# Reading a nanobody interface with a DUF1826 protein

A site that mixes exposed hydrophobic side chains with charged groups poses a chemical problem: a binder must cover the greasy parts while compensating any polar groups it strips of water. The target here, a DUF1826 domain-containing protein from Gammaproteobacteria, presented such a surface, much of it on loops.

Target sequence: MTSECKEYLVKASIAIQPEVSQSFAASRAVEANEPECLTSILRDHVNLAVWHRNLDAEISRFVTDLLGLRTEYSTMQYLSVTRPEDMALQVSSGLPTEFVSLHGFQAWLDDITLLMDMYCCLFEPKMVGLRLHIVDRAMCPRFHVDRVPVRLLCTYGGLGTQWLEESSVVRPDEPDARLPEQITSPAQIQSVPTGSVALLKGSAWIGNEAHGIVHRSPPASTEDTRLILGLDWL

Starting nanobody: QVQLVESGGGLVRPGGSLRLSCAASGSVFYINMAGWYRQAPGKQRELVARIFGIGSAFYADSVKGRFTISRDNAKNAVYLQMNSLKPEDTAVYYCNALIDSSPVSSYWGQGTQVTVSS

Folding the sequences together gives this model.
């Protein structure tokens, strides 16, 4: 893999601290300004890891121009894990020509490639599902838990994913039962800011069956169009 | 379908050693994550050790330095070497794994008893 992937592996070994669970510890989010914080998702009882960052100005420019061209777009690509440059070529080949023509496209593609490399380095999936959405409305406005092991989300434009701390969540008695409707105050709702990178543990992660991160799309009250990247373990 | 089968539990004196084995059978493409949990009577299940496909390992503080988790991808097996055993280690030990068998799914073994008694 890349030198950045090897660097994350070394830091992951150093950053992972032993945890002693004498009782059920509440699941928690870890947030930081350094990409190494994403390795915290490997720890027991961490169900959300957020890397806060500022997007490169070239990427922000690209996103602004792209959302000026499109208000709706959806794609799903199934990517066999290989060298990052080969995966980048697959991604670009699956995108509309009008995206490729915009200034800053390469900077945006490089960022997607970095995120894929981080995801593949951490989890070693056989295949990655890459989802890109441009939407002007809420996709999944109800608070829910994913039934997958772990998902990566990055909102490049518009409002990011909303989530709840465990102390604010009502869980069902059975781990596979439907999550009850969550009644929350605005102060209880947390957000993944635009540009930040989130890893979201779902209920298929071993030991996390009852503690998948509760999250949703921001409600449809906004006029802003959103550009959302998702990486799934297939 | 995939099954996890544990072996290697038993009765041992304090200070002794045991090696637990967990073999995955069936259509196993890759073991992405595997671990051992234990549960003593009247207590909640707790994580003992976990190993990822990237080779990183995690250990509970109570076993660090005494237990070693390892894997053998050719045999689709995961091992827990337990040294310097203490009475507090007495529990049923459960193997678990996240396995890509198209699709990726999680699996648990049946459990194997470890008893540490003088």
């Amino acid at each position: 893999m890349t030198s950045e992937c090897k660097e994350y592996l070394v830091k992951a070994s150093i950053a992972i601290q032993p945890e002693v669970s004498q009782s059920f510890a509440a699941s928690r989010a870890v947030e930081a300004n350094e990409p190494e914080c994403l390795t915290s998702i490997l720890r027991d009882h961490v169900n959300l890891a957020v890397w806060h960052r500022n997007l490169d100005a070239e990427i922000s420019r690209f996103v602004t121009d792209l959302l000026g061209l499109r208000t709706e777009y959806s794609t799903m690509q199934y990517l066999s894990v290989t060298r990052p440059e080969d995966m980048a070529l697959q991604v670009s080949s699956g995108l509309p020509t009008e995206f490729v023509s915009l200034h800053g496209f390469q900077a945006w593609l490089d960022d997607i490639t970095l995120l894929m490399d981080m995801y593949c380095c951490l989890f070693e999936p056989k295949m990655v599902g890459l989802r890109l959405h441009i939407v002007d409305r809420a996709m999944c406005p109800r608070f829910h838990v994913d039934r997958v092991p772990v998902r990566l989300l990055c909102t490049y434009g518009g409002l990011g994913t909303q989530w709840l701390e465990e102390s604010s969540v009502v869980r069902p008695d059975e781990p596979d039962a439907r999550l009850p409707e969550q009644i929350t105050s605005p102060a209880q709702i947390q957000s993944v800011p635009t540009g930040s990178v989130a890893l979201l543990k779902g209920s298929a992660w071993i030991g996390n069956e009852a503690h998948g991160i509760v999250h949703r799309s921001p409600p449809a009250s906004t006029e802003d169009t959103r550009l959302i990247l998702g990486l799934d373990w297939l | 379908q995939v099954q996890l089968v544990e072996s290697g539990g038993g009765l041992v004196r304090p200070g002794g050693s045991l090696r637990l084995s967990c073999a995955a059978s069936g259509s196993v493409f890759y073991i992405n994550m595997a671990g051992w949990y234990r549960q003593a009577p009247g207590k909640q299940r707790e994580l003992v050790a976990r190993i990822f496909g990237i080779g990183s390992a995690f250990y509970a503080d109570s076993v660090k330095g005494r237990f070693t988790i390892s894997r053998d991808n050719a045999k689709n097996a995961v091992y827990l070497q337990m040294n310097s055993l203490k009475p507090e280690d007495t529990a049923v030990y459960y193997c678990n794994a996240l396995i890509d068998s198209s699709p990726v799914s999680s699996y648990w073994g049946q459990g194997t008893q470890v008893t540490v008694s003088s």

All structures and binding outcomes were computational estimates, and none was measured. Each variant was compared with its parent, the best design up to that point. Numbering ran sequentially along each chain, without an antibody scheme, and every substitution was in the binder.

## 1. p.Gly53Asp

Gly53 in CDR2 only grazed target Glu124. With aspartate there, engagement was predicted to be severely impaired.

No reliable pose emerged. A carboxylate beside Glu124 may have been repelled, or the loop may have needed glycine's flexibility.

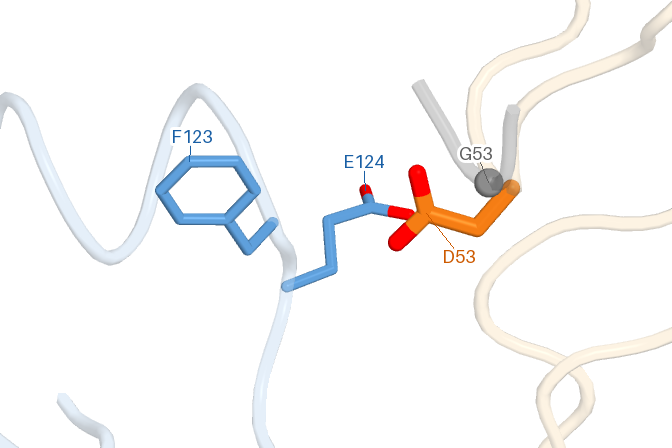
p.Gly53Asp overlaid on the parent's pose near target Phe123 and Glu124, with the old residue gray, the new orange and the target blue. Each close-up shows one of several predicted models, with close polar atoms joined by dashes; the text follows the consensus of the predictions, so the two can differ.

## 2. p.Tyr30His/p.Met33Val/p.Arg50Val/p.Phe58Leu

In CDR1, Tyr30 hydrogen-bonded to target Glu124, and Met33 lay against target Trp205 and Ile206. In CDR2, Arg50 bound target Asp44 and the Ile206 backbone, while Phe58 met target Ile16 and Glu19. The variant's computed affinity was far lower than the parent's.

The complex could not be modelled confidently. Losing a salt bridge and shrinking several side chains could both have contributed, but no substitution was isolated.

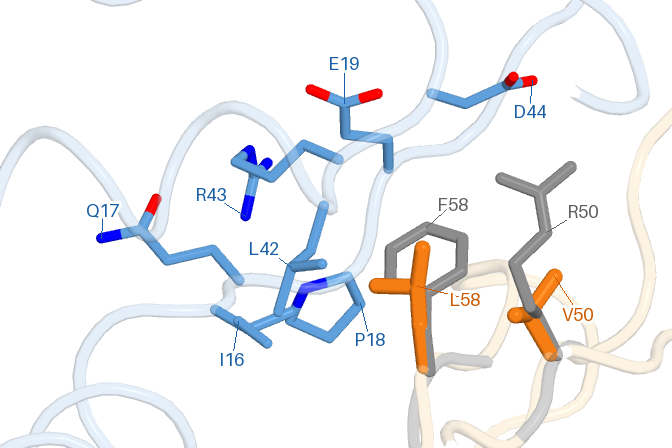
p.Phe58Leu and p.Arg50Val overlaid on the parent's pose, near target Ile16, Glu19 and Asp44.

## 3. p.Ile54Arg

Ile54 in CDR2 touched target Leu9 and Glu124, and its backbone hydrogen-bonded to the latter. In the prediction, this variant's affinity appeared far higher, and it became the parent.

Arg54 kept the Glu124 contacts and added a hydrogen bond to the backbone of target Cys120. A long, positive side chain plausibly suited this acidic neighbourhood. The pose also shifted: binder Tyr37 bonded to target Asp44, binder Met33 reached target Trp233, and binder Tyr30 moved from target Glu124 to Lys126.

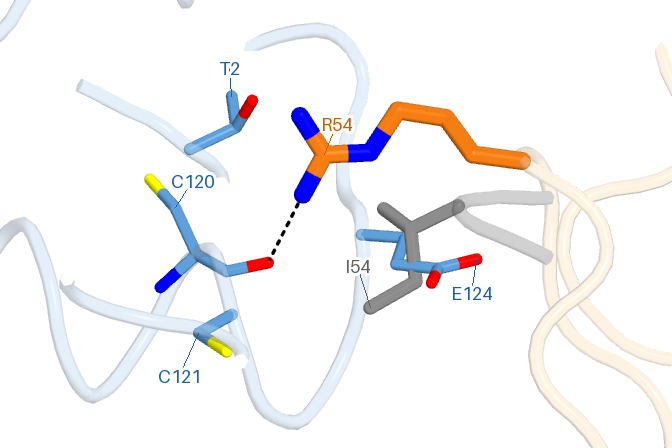
p.Ile54Arg near target Cys120 and Glu124, with the old binder overlaid on the new pose.

## 4. p.Phe58Trp

Phe58 now rested against target Leu42 and Arg43. The complex bearing tryptophan was expected to be looser than the parent's.

Trp58 only brushed target Ser13 and Ile16, suggesting that the larger ring did not fit the old location. Binder Arg50 gained bonds to target Leu42 and Asp44, but binder Arg54 lost its bond to target Cys120.

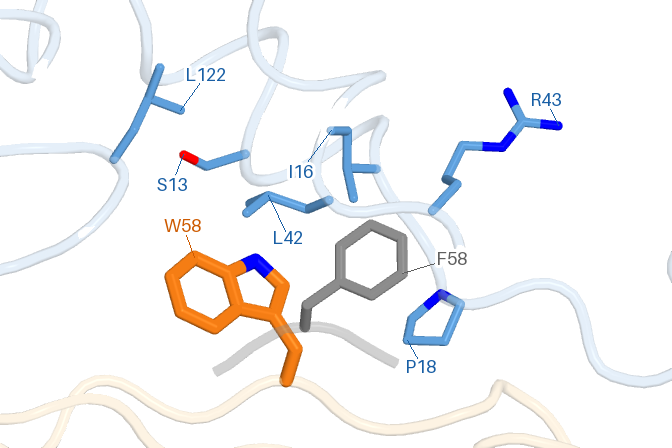
p.Phe58Trp with target Ser13, Ile16, Leu42 and Arg43.

## 5. p.Phe52Ser

Phe52 in CDR2 nestled among target Leu42, Phe123, Glu124, Trp205 and Trp233. The serine mutant was predicted to bind much less avidly than the parent.

It gave no dependable pose. Small, polar serine probably left this largely hydrophobic space unfilled.

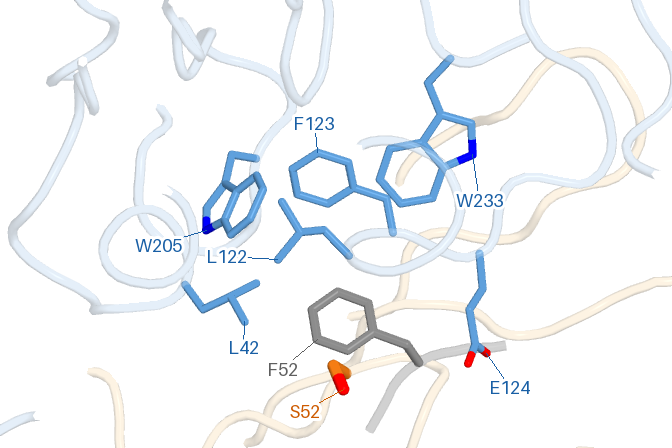
p.Phe52Ser among target Leu42, Phe123, Trp205 and Trp233.

## 6. p.Leu98Tyr

Leu98 in CDR3 contacted target Pro149 and Ile206. The computed verdict on tyrosine was strongly destabilizing for binding.

Tyr98 kept Pro149 but exchanged Ile206 for target Trp233. The rigid ring may have fitted this pose poorly, although that exchange hardly explained so large a loss.

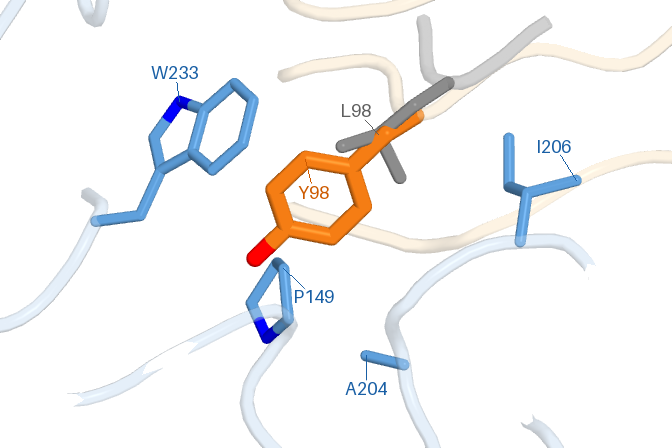
p.Leu98Tyr beside target Pro149, Ile206 and Trp233.

## 7. p.Asn32Trp/p.Arg50Trp/p.Phe52Met/p.Asn96Tyr

Asn32 in CDR1 touched target Trp233, and Asn96 in CDR3 touched target Ile206. Arg50 met target Trp205 and bonded to the Ile206 backbone, while Phe52 occupied its hydrophobic niche. With all four replaced, predicted engagement was greatly impaired.

No convincing pose was found. Three new aromatic side chains may have overcrowded the interface, though their effects could not be separated from the loss of Phe52.

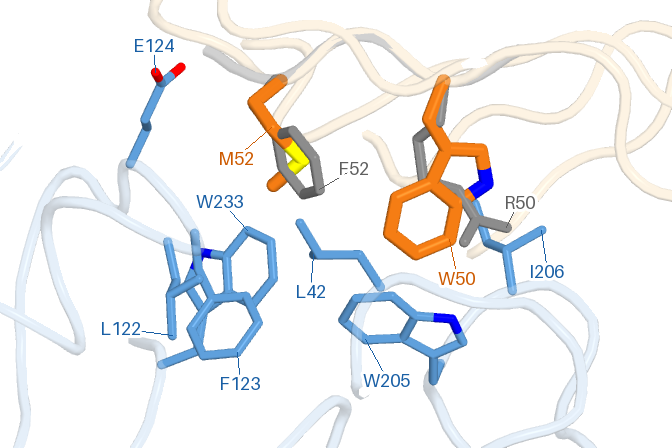
p.Phe52Met and p.Arg50Trp overlaid on the parent's pose, near target Leu42, Trp205 and Ile206.

## 8. p.Phe52Trp

This substitution enlarged the ring lying among target Leu42, Phe123, Trp205 and Trp233. Modelled affinity was far lower than the parent's.

The binder's placement was uncertain. Together with the serine result, this suggested a space that needed filling but had little room to spare.

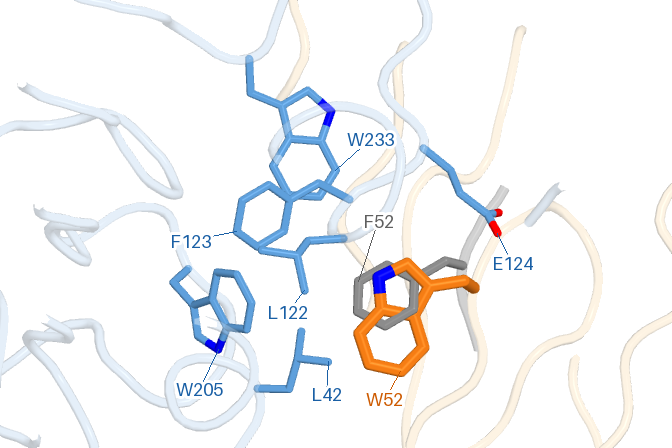
p.Phe52Trp among target Leu42, Phe123, Trp205 and Trp233.

## 9. p.Ser56Arg/p.Ala57Thr/p.Phe58Tyr/p.Leu98Tyr

In CDR2, Ser56 hydrogen-bonded to target Glu124, Ala57 had no stable partner, and Phe58 lay on target Leu42 and Arg43. Leu98 touched target Pro149 and Ile206. This variant's predicted affinity appeared higher, and all four substitutions were carried forward.

In a shifted pose, Arg56 formed a salt bridge with Glu124 and hydrogen bonds to the backbone of target Cys121 and Leu122. Thr57 remained unengaged, and Tyr58 skimmed target Gln17, Pro18 and Glu19. Tyr98 spanned target Pro149, Trp205, Ile206 and Trp233 and bonded to the Ile206 backbone, while binder Arg45 paired with target Glu209.

Tyr98 had been unfavorable alone, so its fit probably depended on the new pose. No single substitution could claim the gain.

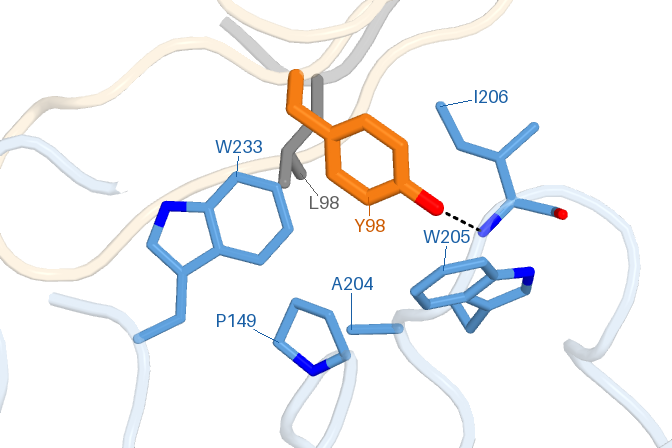
p.Leu98Tyr with target Pro149, Trp205, Ile206 and Trp233.

## 10. p.Ser102Glu

Ser102 in CDR3 made glancing contact with target Met127 and Leu234. The modelled complex was about as tight as the parent's, and the parent was retained.

The pose shifted and contacts were traded elsewhere, but Glu102 found no lasting partner. It probably faced solvent, where a charge costs little.

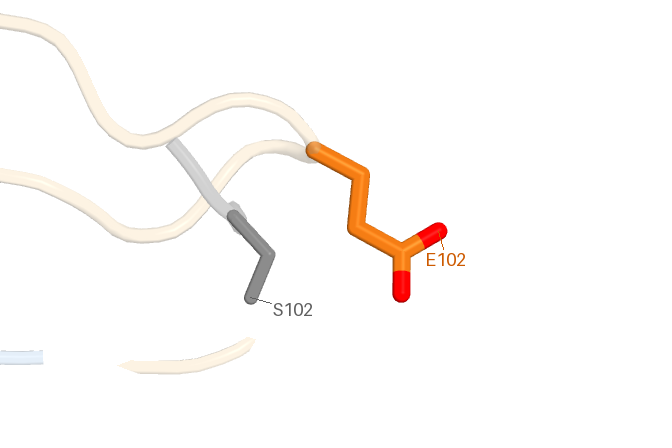
p.Ser102Glu with the old binder overlaid on the new pose and no target residue near enough to draw.

## 11. p.Arg56Tyr

Arg56 linked target Glu124 with the helical backbone of target Cys121 and Leu122. The tyrosine mutant was expected to bind far less avidly than the parent.

No trustworthy pose resulted. A neutral phenol presumably could not replace a group that supplied both positive charge and several hydrogen-bond donors.

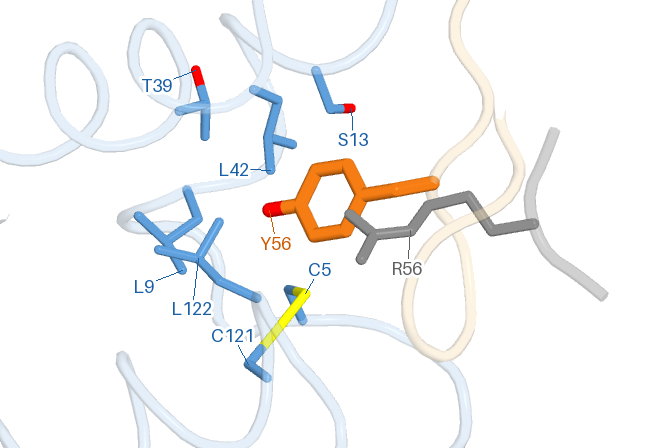
p.Arg56Tyr near target Leu9, Cys121 and Leu122.

## 12. p.Arg56Gln

Here a flexible, uncharged amide replaced the arginine that bound target Cys121, Leu122 and Glu124. The change was computed to be strongly destabilizing for binding.

Gln56 made no persistent contact, and the salt bridge between binder Arg45 and target Glu209 disappeared. Polarity apparently did not suffice without arginine's reach and charge.

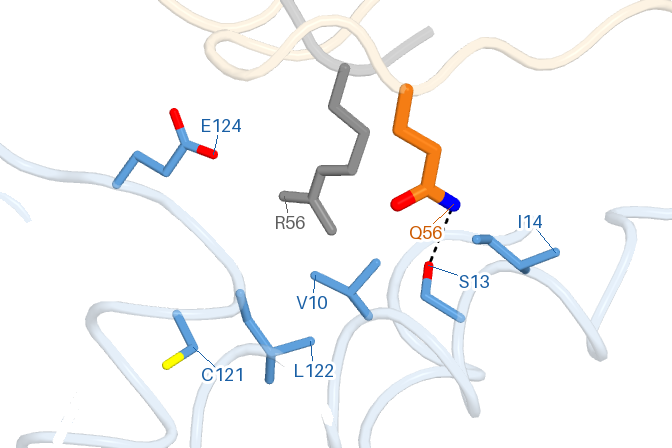
p.Arg56Gln near target Cys121, Leu122 and Glu124.

## 13. p.Arg54Val

Arg54 now lay against target Met1 and Glu124, its backbone still bonded to Glu124. With valine, engagement was predicted to be sharply impaired.

No pose could be assigned with confidence. Since isoleucine had also been inferior to arginine, this position seemed ill suited to branched, nonpolar side chains.

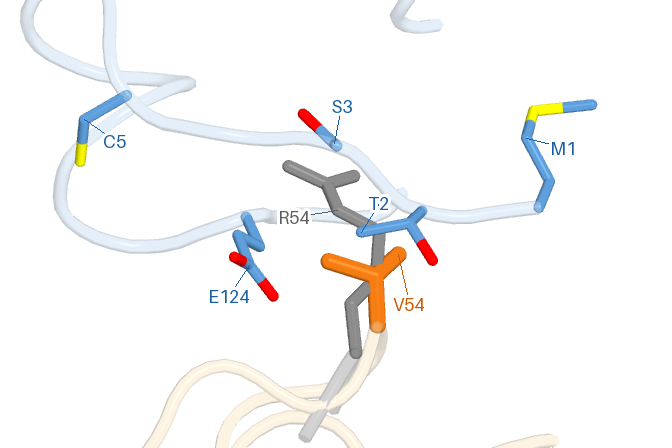
p.Arg54Val near target Met1 and Glu124.

## 14. p.Tyr30Ser

Tyr30 in CDR1 leaned on target Lys126. Computed affinity was higher with serine, and this variant became the parent.

Ser30 hydrogen-bonded to Lys126. Binder Asp100 gained a salt bridge to that lysine, giving up bonds to its backbone and to target Trp233. Removing the ring may have let the lysine's charged tip reach both polar partners.

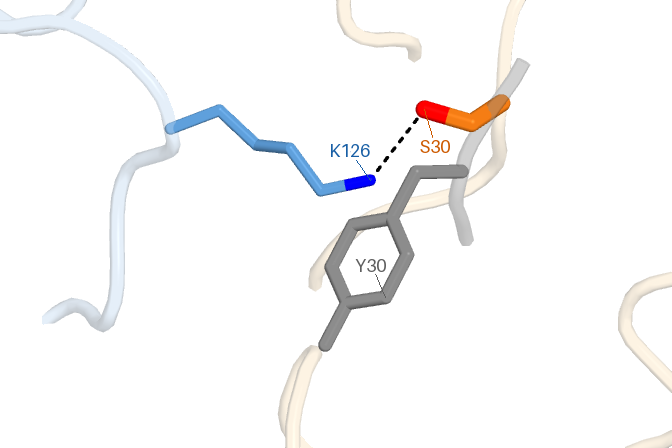
p.Tyr30Ser beside target Lys126.

## 15. p.Arg56Phe

Arg56 still held target Cys121, Leu122 and Glu124. The complex bearing phenylalanine was predicted to be much looser than the parent's.

Its geometry remained unresolved. The likely reason was that a phenyl ring offered neither the charge nor the donors for those bonds.

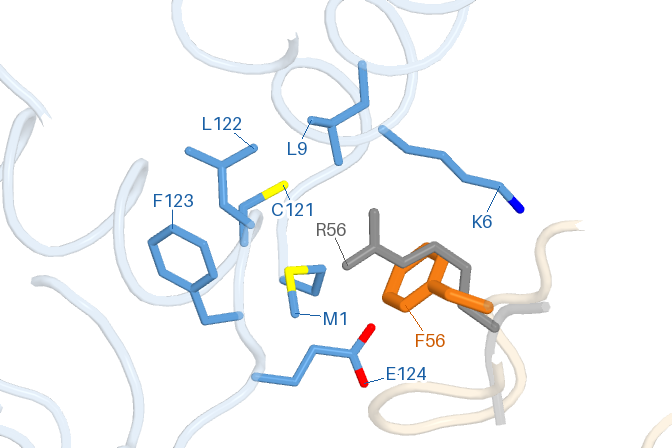
p.Arg56Phe overlaid on the parent's pose, near target Cys121, Leu122 and Glu124.

## 16. p.Pro103Ile

Pro103 in CDR3 sat against target Leu234. The isoleucine mutant was expected to bind much less avidly than the parent.

Ile103 scarcely reached Leu234, which binder Val104 now contacted, and binder Asp100 lost its salt bridge to target Lys126. Proline's constrained backbone may have held the loop in register.

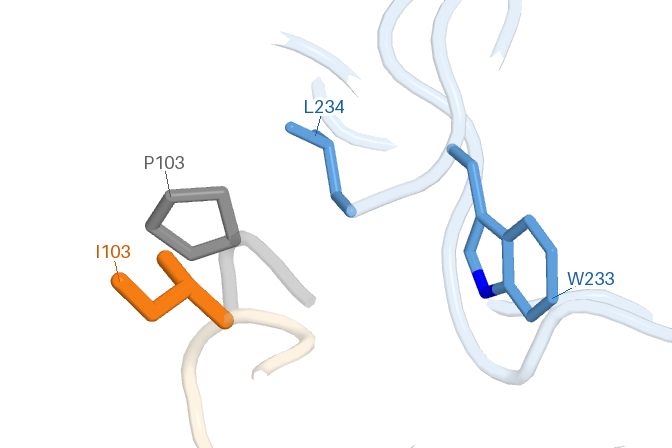
p.Pro103Ile beside target Trp233 and Leu234.

## The resulting design and the target's preferences

Variant 14 was the best overall, with predicted binding far stronger than that of the starting nanobody and a confidently modelled interface. It carried p.Tyr30Ser/p.Ile54Arg/p.Ser56Arg/p.Ala57Thr/p.Phe58Tyr/p.Leu98Tyr.

Final sequence: QVQLVESGGGLVRPGGSLRLSCAASGSVFSINMAGWYRQAPGKQRELVARIFGRGRTYYADSVKGRFTISRDNAKNAVYLQMNSLKPEDTAVYYCNAYIDSSPVSSYWGQGTQVTVSS

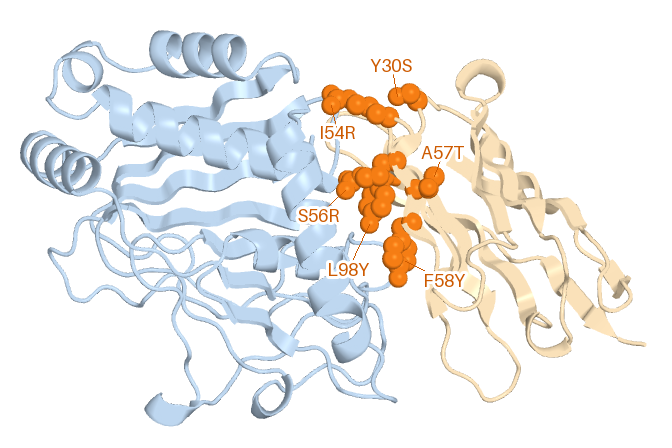
The final complex, with the target pale blue, the binder pale orange and side chains changed from the start as orange spheres.

The predictions favored arginines at binder positions 54 and 56 around target Glu124, with Arg56 also bonding to the adjacent helix backbone. Target Lys126 was best served by a small polar residue at binder position 30, alongside Asp100. The hydrophobic patch of target Pro149, Trp205, Ile206 and Trp233 was covered by binder Met33, Tyr98, Val104 and Trp108, although Tyr98 was favored only in company with CDR2 changes. Binder Phe52 appeared to supply the ring size needed against target Leu42, and binder Pro103 the loop shape needed beside target Leu234.

Within the binder, the predictions argued against aspartate at 53, serine or tryptophan at 52, tryptophan at 58, isoleucine at 103, and neutral replacements for either Arg54 or Arg56. Peripheral position 102 tolerated a negative charge but gained nothing from it.